User: The target is a spore coat protein U/FanG domain-containing protein from Acinetobacter.

Target sequence: MFKSMKLKTLCLSGCVFLNTQFVYAGSGSVSLKSEITLEPACLINQKNALQGEHIPQLGLLDFGEQGSAFTHASAILSNEFNNAISILCPEGSHVKVVFNAGLNATQVPPQFAAEYQRAMANGAGEYIAYQIYENNKAGKVLTPEASLDFLGGDEYVFRIYAEAVNLQSLSKGEYSDQITISVNF

Starting minibinder: SRTFEIEQEFNYTFDENGKLKLTPVGLSISDEETMTKLERRGVEPHLAEMYEVARAEALRLGRQ

Here is the predicted structure of the unmutated complex.
Amino acid sequence: MFKSMKLKTLCLSGCVFLNTQFVYAGSGSVSLKSEITLEPACLINQKNALQGEHIPQLGLLDFGEQGSAFTHASAILSNEFNNAISILCPEGSHVKVVFNAGLNATQVPPQFAAEYQRAMANGAGEYIAYQIYENNKAGKVLTPEASLDFLGGDEYVFRIYAEAVNLQSLSKGEYSDQITISVNF
Amino acid sequence: SRTFEIEQEFNYTFDENGKLKLTPVGLSISDEETMTKLERRGVEPHLAEMYEVARAEALRLGRQ
Repeated sequence: MFKSMKLKTLCLSGCVFLNTQFVYAGSGSVSLKSEITLEPACLINQKNALQGEHIPQLGLLDFGEQGSAFTHASAILSNEFNNAISILCPEGSHVKVVFNAGLNATQVPPQFAAEYQRAMANGAGEYIAYQIYENNKAGKVLTPEASLDFLGGDEYVFRIYAEAVNLQSLSKGEYSDQITISVNF
Repeated sequence: SRTFEIEQEFNYTFDENGKLKLTPVGLSISDEETMTKLERRGVEPHLAEMYEVARAEALRLGRQ
């Protein structure tokens, strides 16, 4: 027992203290210098959109429940951004916004095909003609060939108004379509 | 595209428990008077990265 206590004392002189109690102390300053290069992009409802990017899920146009023989219904785009689309593009850009034809453009009921460019489908060969407008009925008709054109720099804000029309006796079920927005700047 | 030169100084101290206090002081951004809203939003994540770099350096300088 007596000799083993001296050997323990010699082991304490080196190895355990390398096991590292760091203490933080002092004061001073750190100076940083950096560069950032920013690529041009638009913000659409506060989300980044690069040139030509397709932007999903800006909102829902819901005409609500209708009778099978309804003749007219209207809707406004609904979303979390005050039911609006807000586009902010770089100053000095010439912004062009296009809404595509949707999934059913070749299936617009013939009695409406001269005026209406889009249709909702039930997936069983029945279609409902509809049309979208900038802001309201008196606004620009947003055909697949149309565009919203504006200068970047300031926020451009608009809503989507839509009308659905029908002269048929329709099957019960859900009728839907999907429109993709493109921004060129 | 635009390039911005950013300078930021940070003061650091450690409290009695060894906890870092990092205080940003003096921010300078080149051409800030002409920055657009889009450009300002693009710079914000980069400033957050600079803060974390400064934090790591302050910890290195304060280690004993």

Model: All structures and binding outcomes here are computed predictions, not measurements.

User: The first design is T3K/E5S/A58W. The binder's Thr3 hydrogen-bonds to target Thr37, Thr3 and Glu5 both contact target Glu35, and Ala58 grazes target Val30. What happens?

Model: Computed binding drops sharply, and no reliable pose emerges. Losing the threonine's hydrogen bond or adding bulky tryptophan could be responsible. The starting design remains the incumbent.

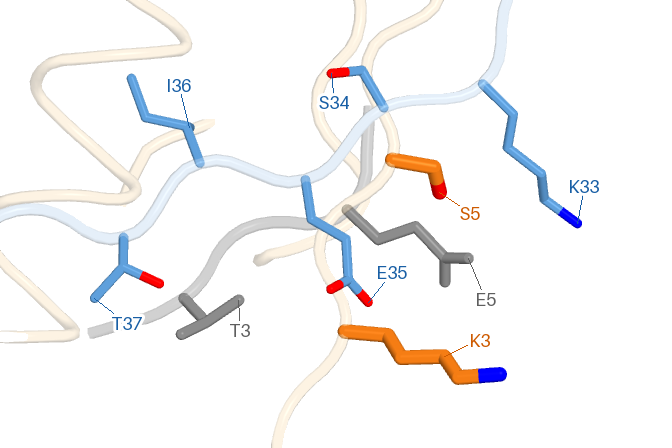
T3K/E5S overlaid on the earlier pose near target Glu35 and Thr37, with old side chains gray, new ones orange and target residues blue. Only one of the repeated predictions is pictured each time, with dashes for its possible hydrogen bonds; only those that persist from model to model count as bonds in the text.

User: And F14L/E39D/E57Y? Binder Phe14 rests on target Tyr24 and Ala25, binder Glu39 on target Leu38, and binder Glu57 on target Val30.

Model: This is a large predicted loss, again without a dependable pose. Leucine may cover the target's tyrosine less well than a flat ring does.

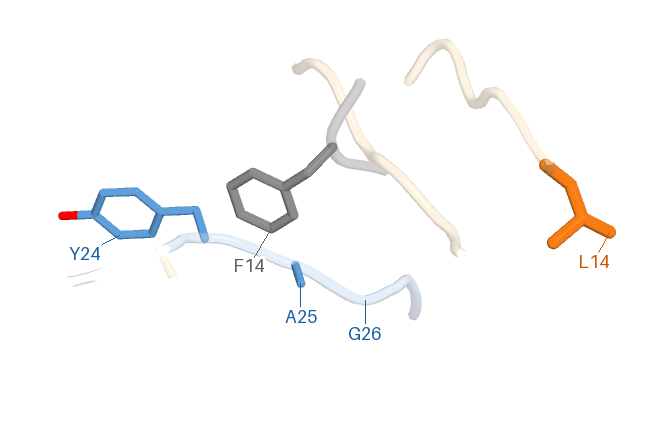
F14L overlaid on the earlier pose beside target Tyr24 and Ala25.

User: What about R2A/L38W/G42N? Binder Arg2 pairs backbones with target Leu38. In the binder's helix, Leu38 contacts target Leu43, Leu88, Cys89 and Pro90, while Gly42 skims target Ile36 and Leu38.

Model: It is predicted to bind more tightly and becomes the incumbent. Ala2 keeps the backbone bond, and Asn42 meets target Leu38. Trp38 spreads across target residues 38–41 and 88–90, hydrogen-bonding to Ala41's backbone. That broader coverage plausibly helps, though the swaps come together.

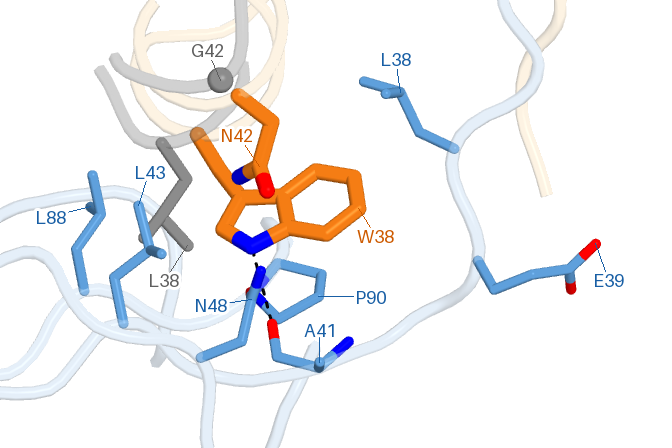
L38W/G42N among target Leu38, Ala41, Leu88 and Pro90.

User: Next is F4A/E5S/Q64F. Binder Phe4 lies against target Leu38, Glu5 near the like-charged target Glu35, and Gln64 against target Val23 and Ala25.

Model: The design is predicted to be strongly deleterious, with no trustworthy pose. Removing Phe4's ring may cost hydrophobic packing.

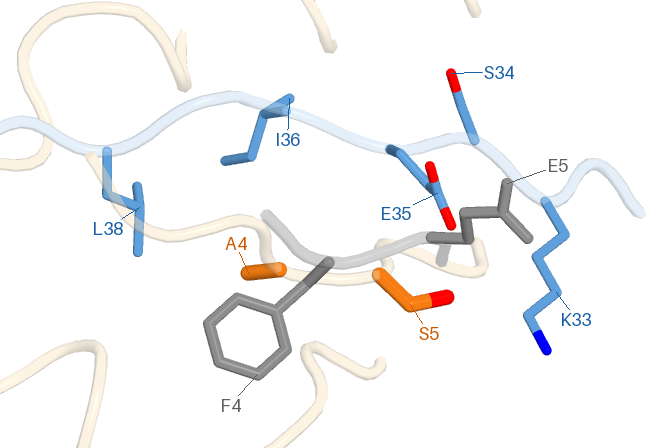
F4A/E5S near target Glu35, Ile36 and Leu38.

User: How does F4Y/F10Y/R63A fare? The binder's Phe4 contacts target Leu38, Phe10 target Leu32, and Arg63 target Phe22 and Tyr24.

Model: Computed binding goes down steeply. Both tyrosines preserve the old contacts, but Ala63 loses target Phe22 and binder Gln64 leaves target Val23. A loosened tail or hydroxyls in nonpolar surroundings might contribute.

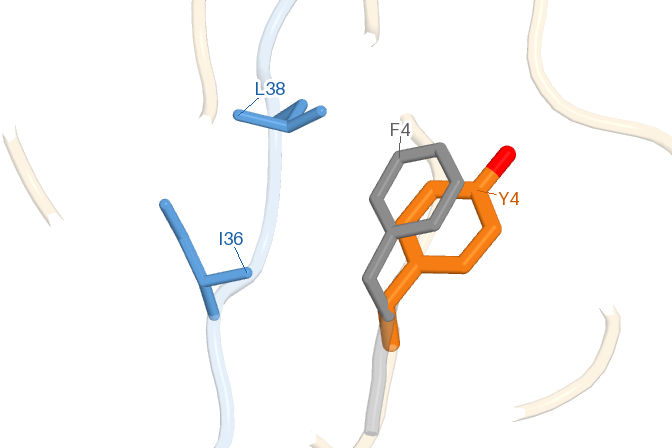
F4Y beside target Ile36 and Leu38.

User: Consider N11D/W38F/M50L. Binder Asn11 grazes target Gly28 and Ser29, Trp38 bridges the target loops around Ala41 and Pro90, and Met50 touches target Leu32 and Ser34.

Model: It is predicted to bind far more weakly. Asp11 stays peripheral, and Leu50 loses target Ser34. Phe38 still packs but cannot donate tryptophan's hydrogen bond to target Ala41, a possible cause.

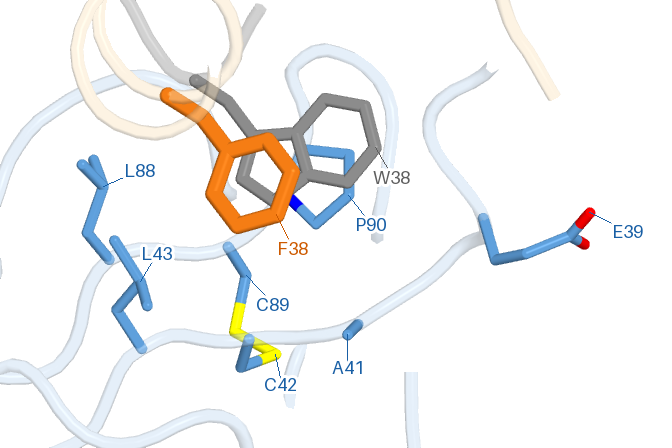
W38F near target Ala41, Leu43, Leu88 and Pro90.

User: What of T13S/K37L? Binder Thr13 sits against target Ser27, and Lys37 forms a salt bridge with target Asp154.

Model: A predicted gain makes this the incumbent. Ser13 has only light contact, while Leu37 settles on target Leu88. Nonpolar packing may be worth more here than the salt bridge, although neither swap is tested alone.

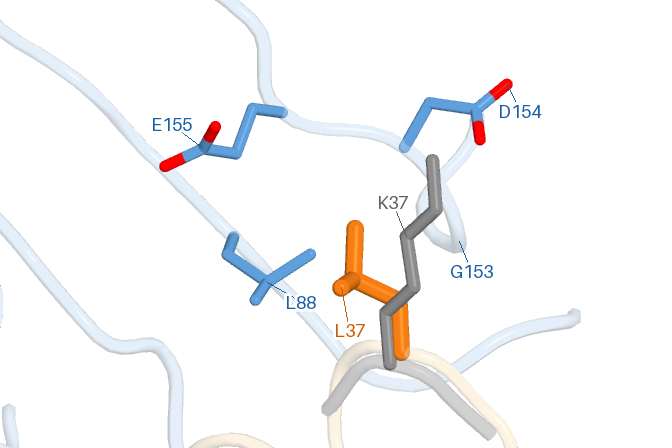
K37L near target Leu88 and Asp154.

User: Then L37V/W38F/A58Q? Binder Leu37 and Trp38 both contact target Leu88, Trp38 bonds to target Ala41, and Ala58 brushes target Val30.

Model: Computed binding falls a long way, leaving the pose uncertain. Shrinking two neighboring side chains probably leaves that target patch poorly covered.

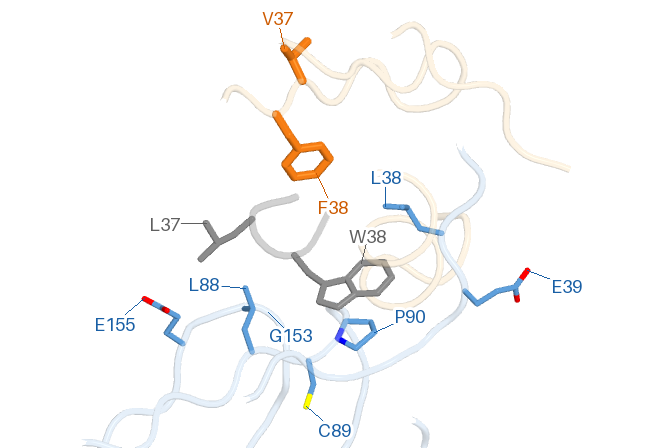
L37V/W38F overlaid on the earlier pose near target Leu88 and Pro90.

User: And E9P/F14V/R63N? Binder Glu9 hydrogen-bonds to target Ser29, Phe14 contacts target Tyr24 and Ala25, and Arg63 target Phe22 and Tyr24.

Model: The predicted loss is large, with no credible pose. Proline may distort the binder's strand, and both other swaps shrink side chains facing the target's aromatic rings.

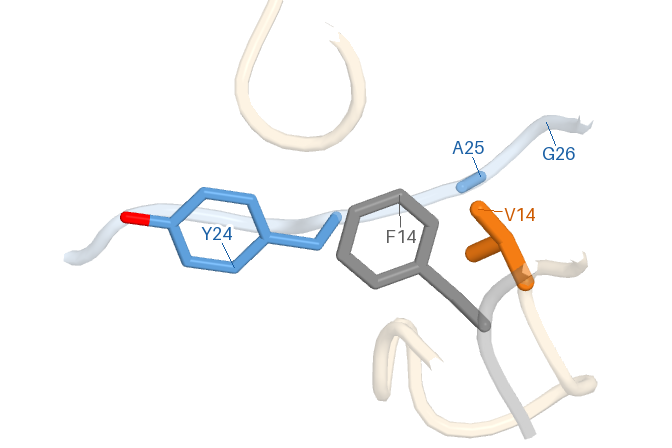
F14V overlaid on the earlier pose beside target Tyr24 and Ala25.

User: How about A2K/P45L/M50T? Binder Ala2 pairs backbones with target Leu38, Pro45 has no lasting contact, and Met50 lies on target Leu32 and Ser34.

Model: This design is predicted to be beneficial and takes over as incumbent. Lys2 retains the pairing, Leu45 brushes target Leu43 and Gln46, and Thr50 only skims methionine's former partners. Binder Ala54 replaces Phe10 against target Leu32, and Glu9 leaves target Ser29. These contacts do not readily explain the gain.

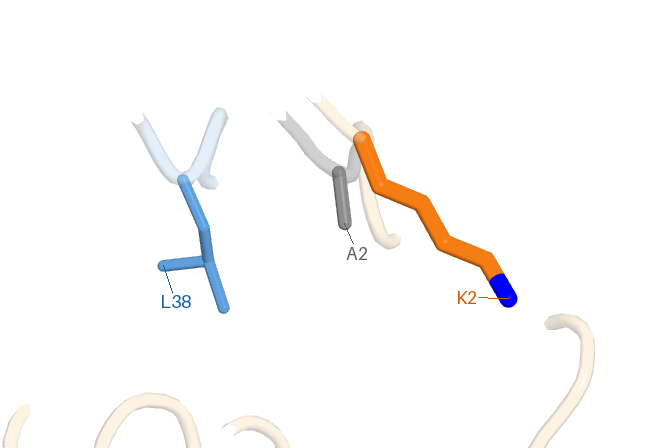
A2K beside target Leu38.

User: What does N11R/A54Y do? Binder Asn11 grazes target Gly28 and Ser29, and Ala54 contacts target Leu32.

Model: It is predicted to bind more weakly, so the incumbent stays. Arg11 remains peripheral, while Tyr54 covers target residues 30–32 and hydrogen-bonds to Leu32's backbone. The added contacts leave the loss unexplained, though crowding is possible.

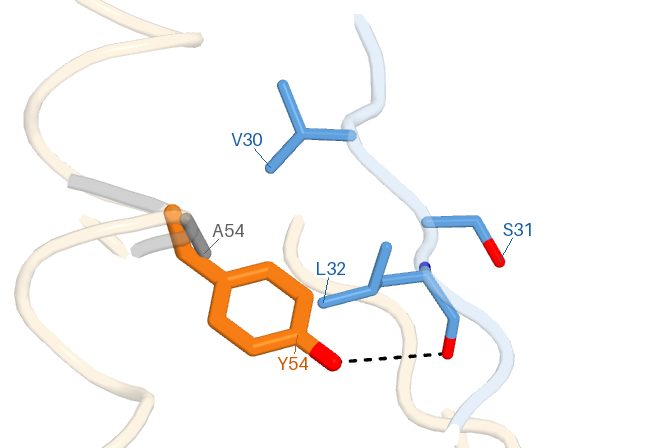
A54Y against target Val30, Ser31 and Leu32.

User: And K2L/Y12K? Binder Lys2 pairs with target Leu38, and Tyr12 lies along target residues 27–30.

Model: Computed binding goes down. Both backbone bonds survive, but Lys12 covers only target Gly28 and Val30, and binder Phe14 loses its packing. The tyrosine ring may help seat this end of the strand.

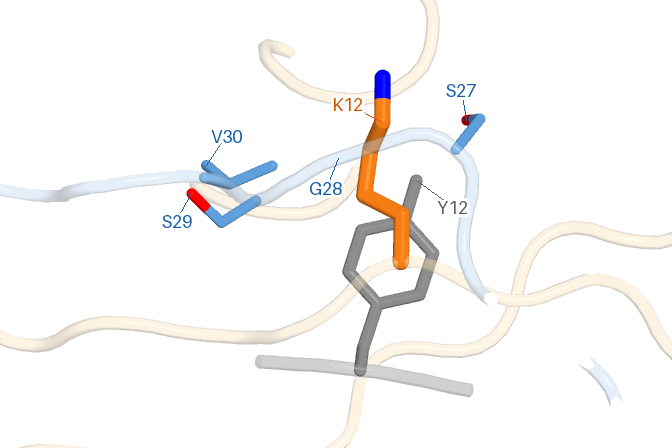
Y12K along target Ser27 to Val30.

User: What about D15Y/E39D/A58T? Binder Asp15 has no stable contact, Glu39 touches target Leu38, and Ala58 skims target Val30.

Model: The combination is predicted to be deleterious. Tyr15 brushes target Tyr24, and the other two keep their partners. Binder Tyr12 and Glu57 lose target Val30 while Phe10 gains it, so the cause is unclear.

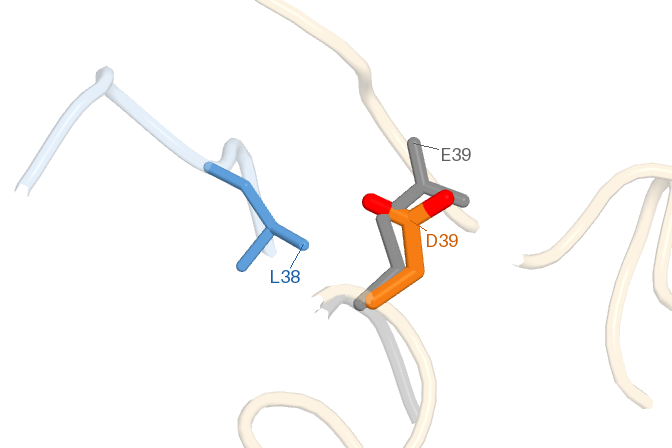
E39D beside target Leu38.

User: How does K2R/E5D compare? Binder Lys2 pairs with target Leu38, and Glu5 grazes target Ser34 and Glu35.

Model: It is predicted to be neutral, leaving the incumbent in place. Arg2 keeps the backbone bond, and Asp5 sits near the like-charged target Glu35. Both swaps conserve charge, which may explain the tolerance.

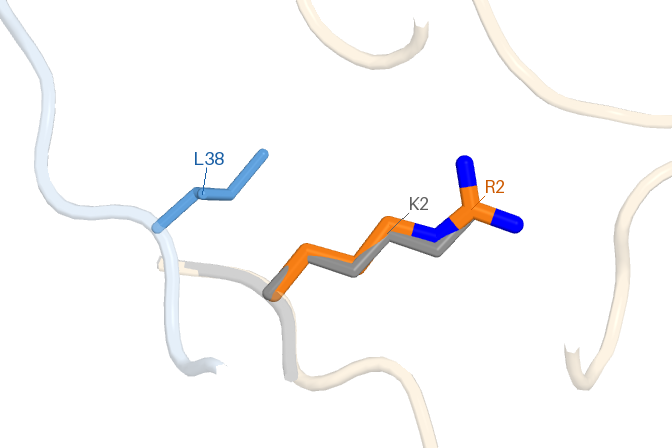
K2R beside target Leu38.

User: And S13V/R63K? Binder Ser13 skims target Gly26 and Ser27, and Arg63 has no persistent contact in the incumbent.

Model: Computed binding is about unchanged, so neither swap is kept. Val13 meets target Ser27, and Lys63 reaches target Phe22 and Tyr24. These edge contacts apparently add little.

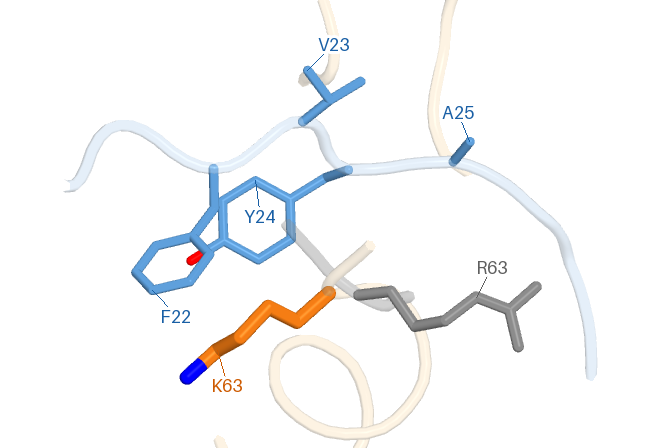
R63K near target Phe22 and Tyr24.

User: What happens with E9L/F10W? Binder Glu9 grazes target Val30 and Ser31, and Phe10 pairs backbones with Val30.

Model: There is no clear predicted gain or loss, and the incumbent holds. Leu9 contacts target Ser31, and Trp10 covers target Val30 and Leu32, while binder Ala54 loses Leu32. The design may simply trade equivalent packing.

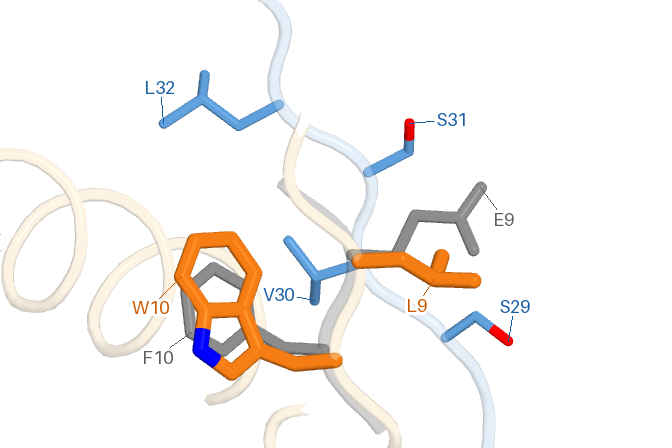
E9L/F10W along target Ser29 to Leu32.

User: Which design is best overall, and what does this target want?

Model: The best carries R2K/T13S/K37L/L38W/G42N/P45L/M50T relative to the start. It is predicted to bind far more tightly, with a confidently modelled interface.

Final minibinder: SKTFEIEQEFNYSFDENGKLKLTPVGLSISDEETMTLWERRNVELHLAETYEVARAEALRLGRQ

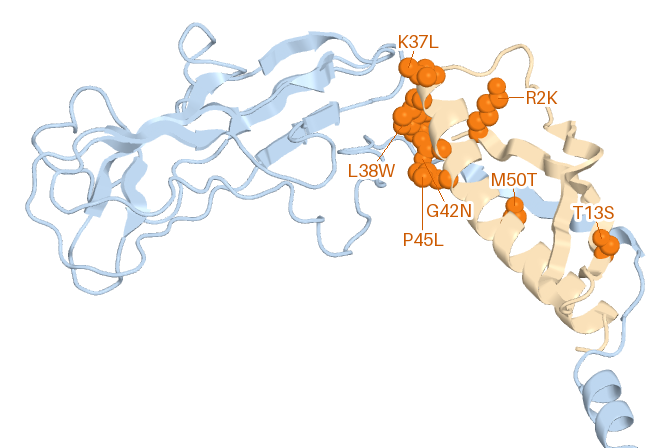
The final complex, with the target pale blue, the binder pale orange and side chains differing from the start as orange spheres.

The predictions favor a binder strand whose even positions from 2 to 12 pair backbones with the target from Leu38 back to Gly28. They favor aromatic side chains along it: Phe4 on target Leu38, Tyr12 over target residues 27–30, and Phe14 on target Tyr24 and Ala25. Binder Thr3 adds a hydrogen bond to target Thr37, and Glu7 a salt bridge to target Lys33.

On the binder's helix, they favor nonpolar Leu37 against target Leu88 and a large hydrogen-bond donor, Trp38, between the target's Ala41 and Pro90 loops. Binder positions 2 and 13 appear more permissive.

The predictions disfavor designs that shrink binder residues 4, 14 or 38, replace Tyr12 with lysine, put proline in the strand, or enlarge Ala54 or Ala58. Every design combines swaps, so these preferences remain inferences.